Student: The target is a bacterial cell wall hydrolase: MKVVLILDEFLKIPYNAKRYPRKKRVIDVFKGANCQLFVYEFLRCNGYDIPFDYRSSGLWEDQKFTKRVKSLKPFDILFFNKTSNSYGAHLGIYIGSDKVIHLSRVAGYAAVWGMEEFKKYDRYKYFLGAKRLKQKKV

The starting nanobody, numbered sequentially along its chain, is: EVQLQASGGGLVQPGGSLRLSCAASGIISRIILVSWYRQAPGKQREVVATILRNGDTEYQDSVEGRFTISRDMAKNTVYLQMNSLKPEDTAVYFCNALAQFDYIAEYWGQGTQVTVSS

This is the structural model for those sequences.
Amino acid sequence: MKVVLILDEFLKIPYNAKRYPRKKRVIDVFKGANCQLFVYEFLRCNGYDIPFDYRSSGLWEDQKFTKRVKSLKPFDILFFNKTSNSYGAHLGIYIGSDKVIHLSRVAGYAAVWGMEEFKKYDRYKYFLGAKRLKQKKV
Amino acid sequence: EVQLQASGGGLVQPGGSLRLSCAASGIISRIILVSWYRQAPGKQREVVATILRNGDTEYQDSVEGRFTISRDMAKNTVYLQMNSLKPEDTAVYFCNALAQFDYIAEYWGQGTQVTVSS
């Protein structure tokens, strides 16, 4: 069983656009991450196997490891953008009760926002939808 | 595993104040955030304020500056101080907690009525 981390540690991670998903796992995510690396590391630390390094549009189109869902569950990957286009979309993780953990340039550090908070920012105003890992958890 | 008990509702005049309490018991070390929600008649339940484990807070725009969420770690209680109350604040208020185990669990307290009326 993989280690499950308390959110407190992840809320200390600063935004860093230069630290993004790569084929080799990024060591020491706590030195900074972009939104995509943060999401993938959050999932890995919560017991998910993430064998890909997709950018946002690639993840949106993926049918091998993920599926689109309409009803949200904890650990779903949420997509926000300025438009309905998936290219460059901002990613977050749904954690229940209308709450999303994410790491954005706007917040500067990882943060938990309510879903409505995203609508306040032009670059996040469109909620494109959610993707769920096909892996099952107990 | 986690029980939440909300209290402190009542009837107040516009401009008045109330303080709601949400006492937590059970396996409270796993709680990662606590929120206050409200539901007015015929409307959907909405989040009003949230406090995270690290102390960070978030407010709905309509209450920011008037409501303050806080906590007393010794009493395991989260408070919602509601000042400058308006008729549109009339609702049943609920406290809510998210707790992280191998999964994320959600817990609700019973509602407490807040009525703002002349």

Tutor: Every structure and change in binding here comes from computer prediction, with nothing measured at the bench.

Student: What does L98V do in the first round?

Tutor: The nanobody's L98, in CDR3, rests against the target's I95, G96 and S97. With valine, predicted affinity is lower, and the complex has no reliable arrangement. Valine is shorter and branches closer to the backbone, so it may not reach that surface. The starting design remains the reference, the best so far.

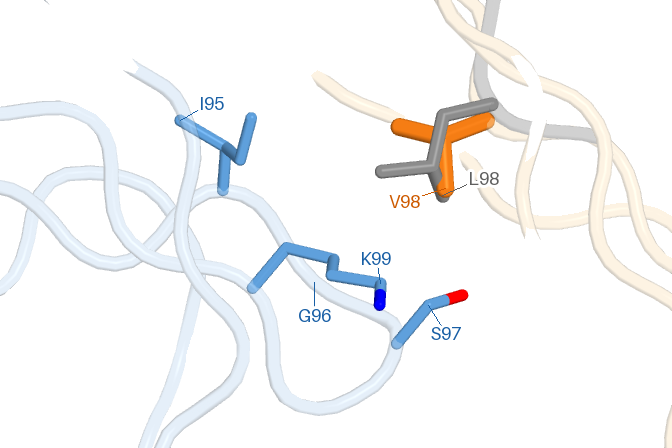
L98V beside I95, G96, S97 and K99, with the old side chain gray, the new one orange and target residues blue. Dashes in these pictures mark polar contacts in a single prediction; only those that persist from model to model count as bonds in the text.

Student: What about N54G?

Tutor: N54, in CDR2, only grazes the target's D8 and L11. The variant is expected to be a weaker binder, and its placement is uncertain. Such light contacts explain little, though glycine could make the loop too flexible.

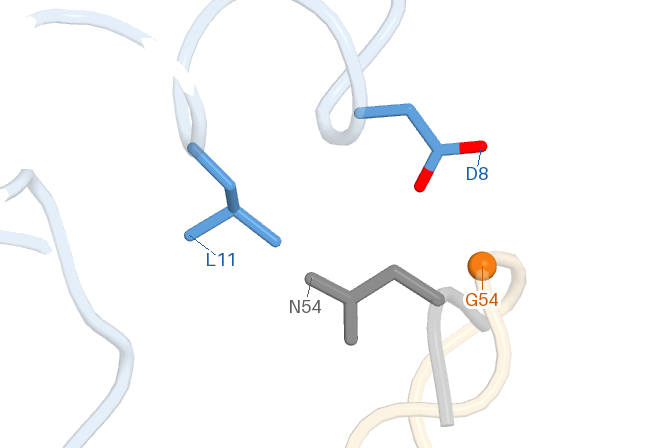
N54G near the target's D8 and L11.

Student: And E106H, in CDR3?

Tutor: E106 forms a hydrogen bond with the target's S97. Histidine is inferior by the score, leaving no trustworthy view of the interface. It lacks glutamate's negative charge and has a different reach, so it probably cannot reproduce that bond.

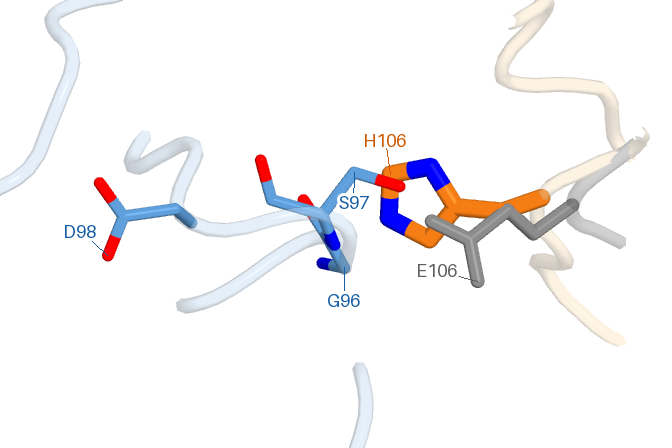
E106H overlaid on the reference pose, with the target's G96, S97 and D98.

Student: How does I32T + R53E fare?

Tutor: I32, in CDR1, lies against the target's L7, while R53, in CDR2, touches the target's D8 and forms a salt bridge with it. Predicted affinity is lower for the pair, and the binding mode is unresolved. Threonine offers a leucine less hydrophobic surface, and glutamate could repel D8, but this round cannot separate the two effects.

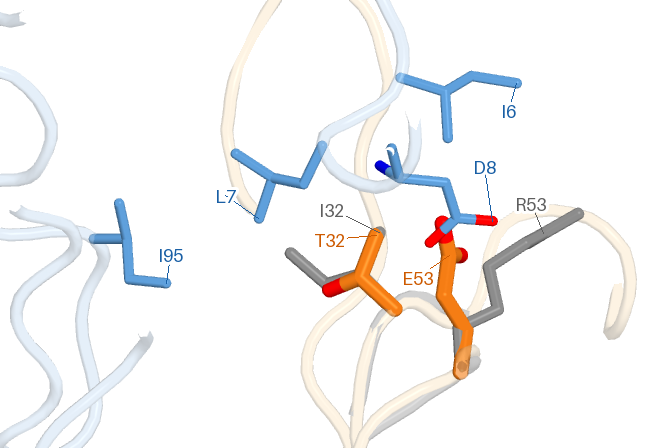
I32T + R53E superimposed on the reference pose, with the target's I6, L7, D8 and I95.

Student: Then what happens with R53E alone?

Tutor: This changes only the arginine paired with the target's D8. It too is expected to be a weaker binder, with no dependable pose. Trading a salt bridge for two neighboring negative charges is the likely cause. Since this mutation is enough to hurt, the effect of I32T remains unknown.

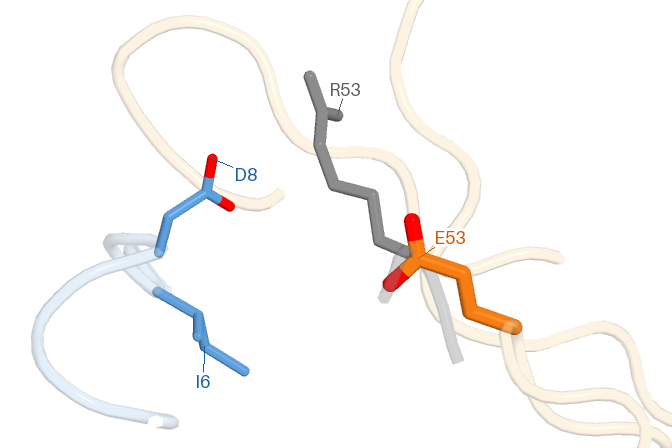
R53E next to the target's I6 and D8.

Student: What does L98Y give?

Tutor: It puts an aromatic ring where leucine meets the target's I95, G96 and S97. The result is inferior by the score, and the nanobody cannot be placed with confidence. Tyrosine may be too bulky here. Together with valine, it suggests that this spot is sensitive to shape.

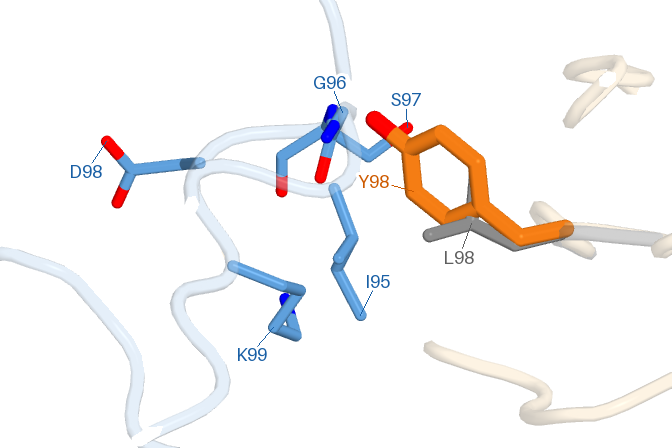
L98Y overlaid on the reference pose, with the target's I95 through K99.

Student: How about L52M + N96I + L98S?

Tutor: L52, in CDR2, contacts the target's V112. In CDR3, N96 hydrogen-bonds to the target's S97, and L98 covers the stretch from I95 to S97. This combination has lower predicted affinity and an uncertain interface. Serine gives up leucine's hydrophobic bulk and isoleucine cannot make asparagine's side-chain bond, but any of the three mutations could contribute.

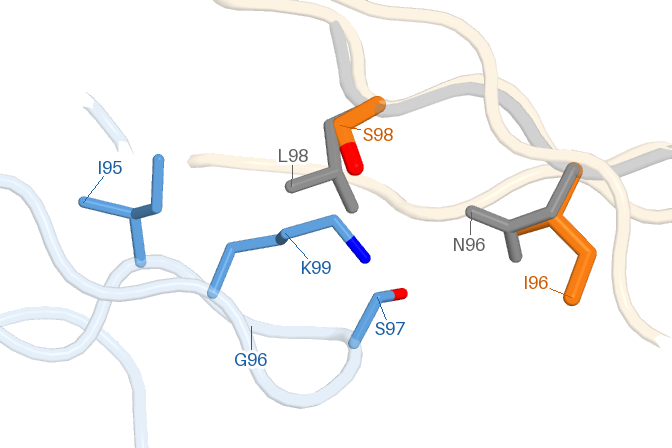
L98S and N96I superimposed on the reference pose, with the target's I95, G96, S97 and K99.

Student: What comes of S35W?

Tutor: S35, in CDR1, makes only glancing contact with the target's K99. Tryptophan is expected to give a weaker binder, and no convincing complex emerges. A lightly engaged serine need not have empty space around it, and the large ring may crowd its neighbors.

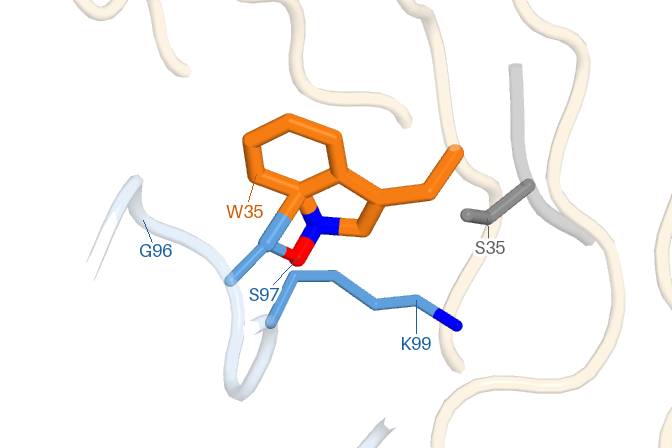
S35W near the target's G96, S97 and K99.

Student: And I28T + I32V, both in CDR1?

Tutor: I28 has no consistent contact with the target, whereas I32 leans on the target's L7. By the score the pair is inferior, and its pose is doubtful. Valine might fall short of L7, or threonine might alter the loop indirectly.

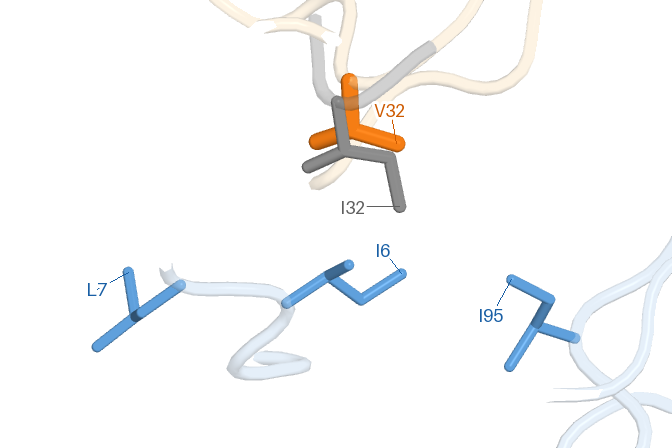
I32V with the target's I6, L7 and I95.

Student: What does N96E do?

Tutor: It replaces an asparagine that hydrogen-bonds to the target's S97. Predicted affinity is lower, with no reliable geometry to inspect. A longer, charged side chain may be hard to accommodate there, so the result does not show that the hydrogen bond itself is essential.

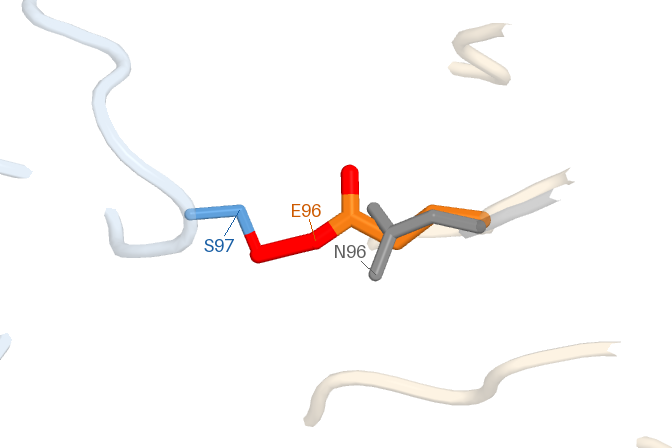
N96E beside the target's S97.

Student: What about L52I + R53K + D102H?

Tutor: L52 touches the target's V112, R53 pairs with its D8, and D102, in CDR3, just brushes its M1 and K137. Predicted affinity is much higher, and this becomes the reference.

I52 keeps the V112 contact, K53 keeps the salt bridge, and the backbone of H102 hydrogen-bonds to K137. Elsewhere, the nanobody's N54 settles against the target's L11 and its L98 reaches K99, while N96 loses its bond to S97. Preserving the chemistry at 52 and 53 while reseating CDR3 may explain the gain, but no single mutation can take the credit.

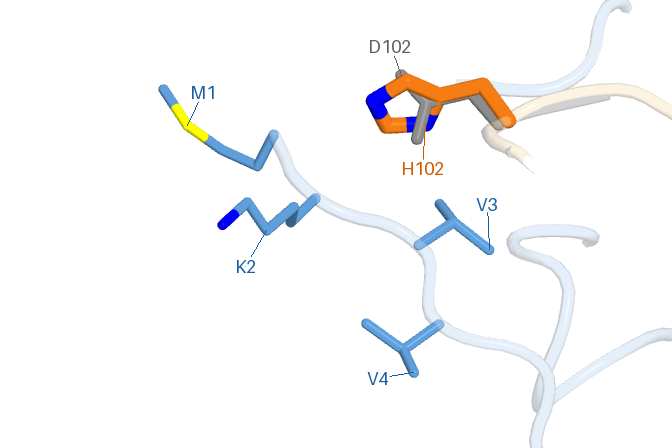
D102H with the target's M1, K2, V3 and V4.

Student: From that reference, how does N54A + N96H + F101I do?

Tutor: N54 now rests on the target's L11. In CDR3, N96 and F101 only skim the target's S97 and V3, respectively. The variant is expected to be a much weaker binder, and its position on the target is unclear. Alanine may lose the L11 contact, which would fit the earlier glycine result, though the other two mutations could matter as much.

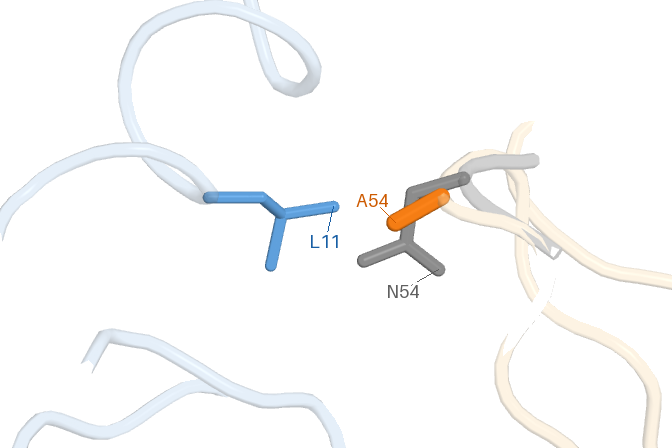
N54A overlaid on the reference pose, beside the target's L11.

Student: And Y103N?

Tutor: Y103, in CDR3, makes no lasting contact with the target. Asparagine is superior by the score and joins the reference. N103 lightly touches the target's F75 and K137, while a contact between the nanobody's Q100 and the target's L5 disappears. These shifts do not clearly explain the gain; perhaps the loop sits more comfortably without the ring.

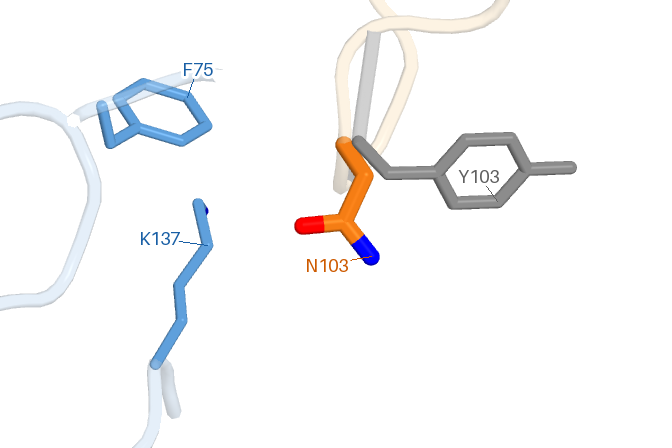
Y103N near the target's F75 and K137.

Student: What happens with K53R + D56N?

Tutor: K53 holds the salt bridge to the target's D8, and D56, also in CDR2, has no stable partner on the target. The pair is expected to make a much stronger binder, so both mutations carry forward.

R53 keeps the salt bridge, lies along the target's L5, L7 and D8, and hydrogen-bonds to the backbone of V3. The nanobody's S29 also meets V3, while N56 stays unengaged. Arginine's broad, charged tip can serve several partners at once, which is a plausible explanation. However, the starting arginine lacks these extra contacts, so context seems to matter, and removing the charge at 56 may also help.

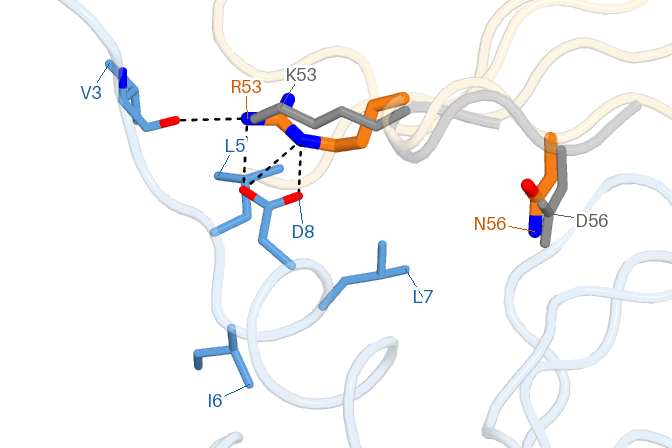
K53R + D56N with the target's V3, L5, I6, L7 and D8.

Student: How does R53D + N54Q turn out?

Tutor: R53 engages the target's V3, L5, L7 and D8, and N54 sits against its L11. Predicted affinity is far lower, and the pose becomes unreliable. Aspartate probably loses arginine's contacts and repels D8, echoing R53E. The role of glutamine cannot be separated out.

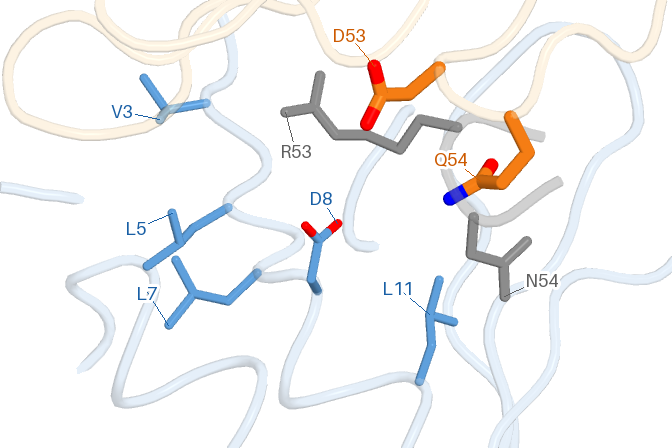
R53D + N54Q with the target's V3, L5, L7, D8 and L11.

Student: What about L33N + R53K + N96M?

Tutor: L33, in CDR1, lies against the target's K99, R53 has its network around D8, and N96 is in faint contact with S97. This set is far inferior by the score, with no well-defined complex. Asparagine may suit the hydrocarbon stem of K99 less well than leucine, and lysine may lose arginine's extra contacts. Still, lysine at 53 appears in an earlier reference, so it should not be blamed alone.

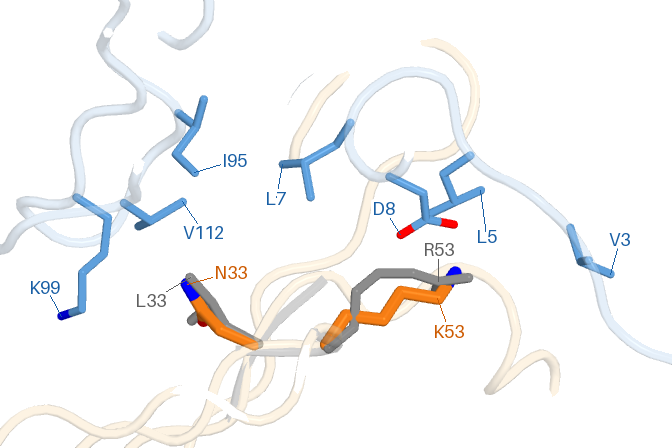
R53K and L33N superimposed on the reference pose, with target residues including L7, D8 and K99.

Student: And I32M + I52V?

Tutor: I32 contacts the target's L7, and I52 its V112. A much weaker binder is expected. Yet M32 still touches L7 and V52 still touches V112, so the contacts do not account for the drop. Flexible methionine or smaller valine may simply fit less snugly.

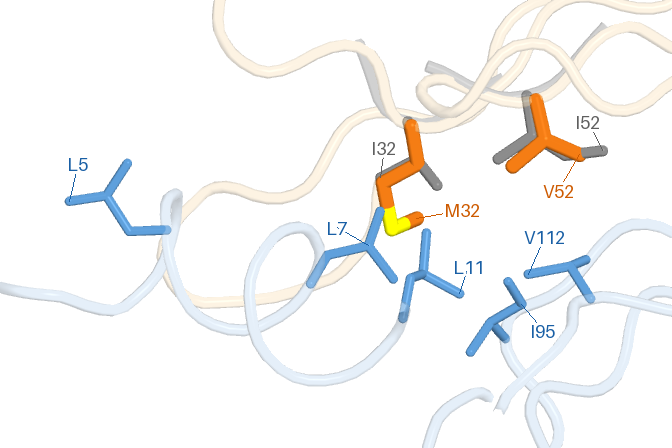
I32M + I52V with the target's L5, L7, L11, I95 and V112.

Student: What does L98F do?

Tutor: In this reference, L98 nestles against the target's I95, G96, S97 and K99. With phenylalanine, predicted affinity is much lower and the arrangement is uncertain. Valine, tyrosine and phenylalanine each fall short as single mutations, which suggests that leucine's particular shape matters more than hydrophobicity alone.

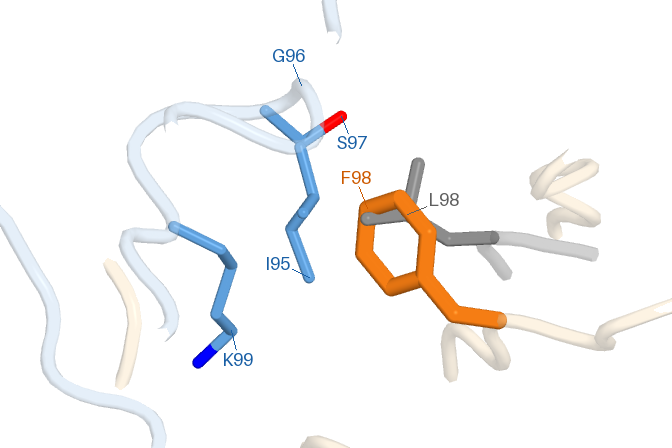
L98F with the target's I95, G96, S97 and K99.

Student: Which design is best overall?

Tutor: It is the reference carrying L52I + D56N + D102H + Y103N, with arginine back at 53. Its predicted affinity is far higher than that of the starting design, and its interface is modelled with confidence.

Its sequence is: EVQLQASGGGLVQPGGSLRLSCAASGIISRIILVSWYRQAPGKQREVVATIIRNGNTEYQDSVEGRFTISRDMAKNTVYLQMNSLKPEDTAVYFCNALAQFHNIAEYWGQGTQVTVSS

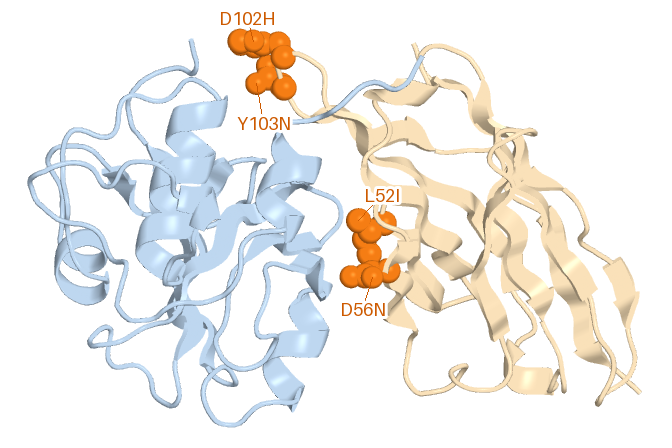
The final complex, with the target pale blue, the nanobody pale orange and side chains that differ from the start as orange spheres.

Student: So what does this target want from a binder?

Tutor: The predictions favor a positive residue at nanobody position 53, facing the target's D8, with arginine making the richest contacts. They favor leucine at 98 against the target's I95 to S97 and K99, and glutamate at 106 to bond with S97. Isoleucines at 32 and 52, meeting the target's L7 and V112, and leucine at 33, meeting K99, are favored too, though that evidence comes from combined mutations. Asparagine suits 54, beside the target's L11, and 103, while the backbone of H102 engages the target's K137.

Other contacts are present but never varied: the nanobody's Y37 bonds to the target's S97, T50 touches K99, E58 meets W113 and G114, D61 pairs with K120, Q100 bonds to N46, and I104 covers P74, F75 and I95.

The predictions disfavor acids at 53, valine or aromatic rings at 98, glycine at 54, tryptophan at 35, histidine at 106 and glutamate at 96. Even where contact is light, they favor caution, since positions such as 35 and 54 appear sensitive to substitution.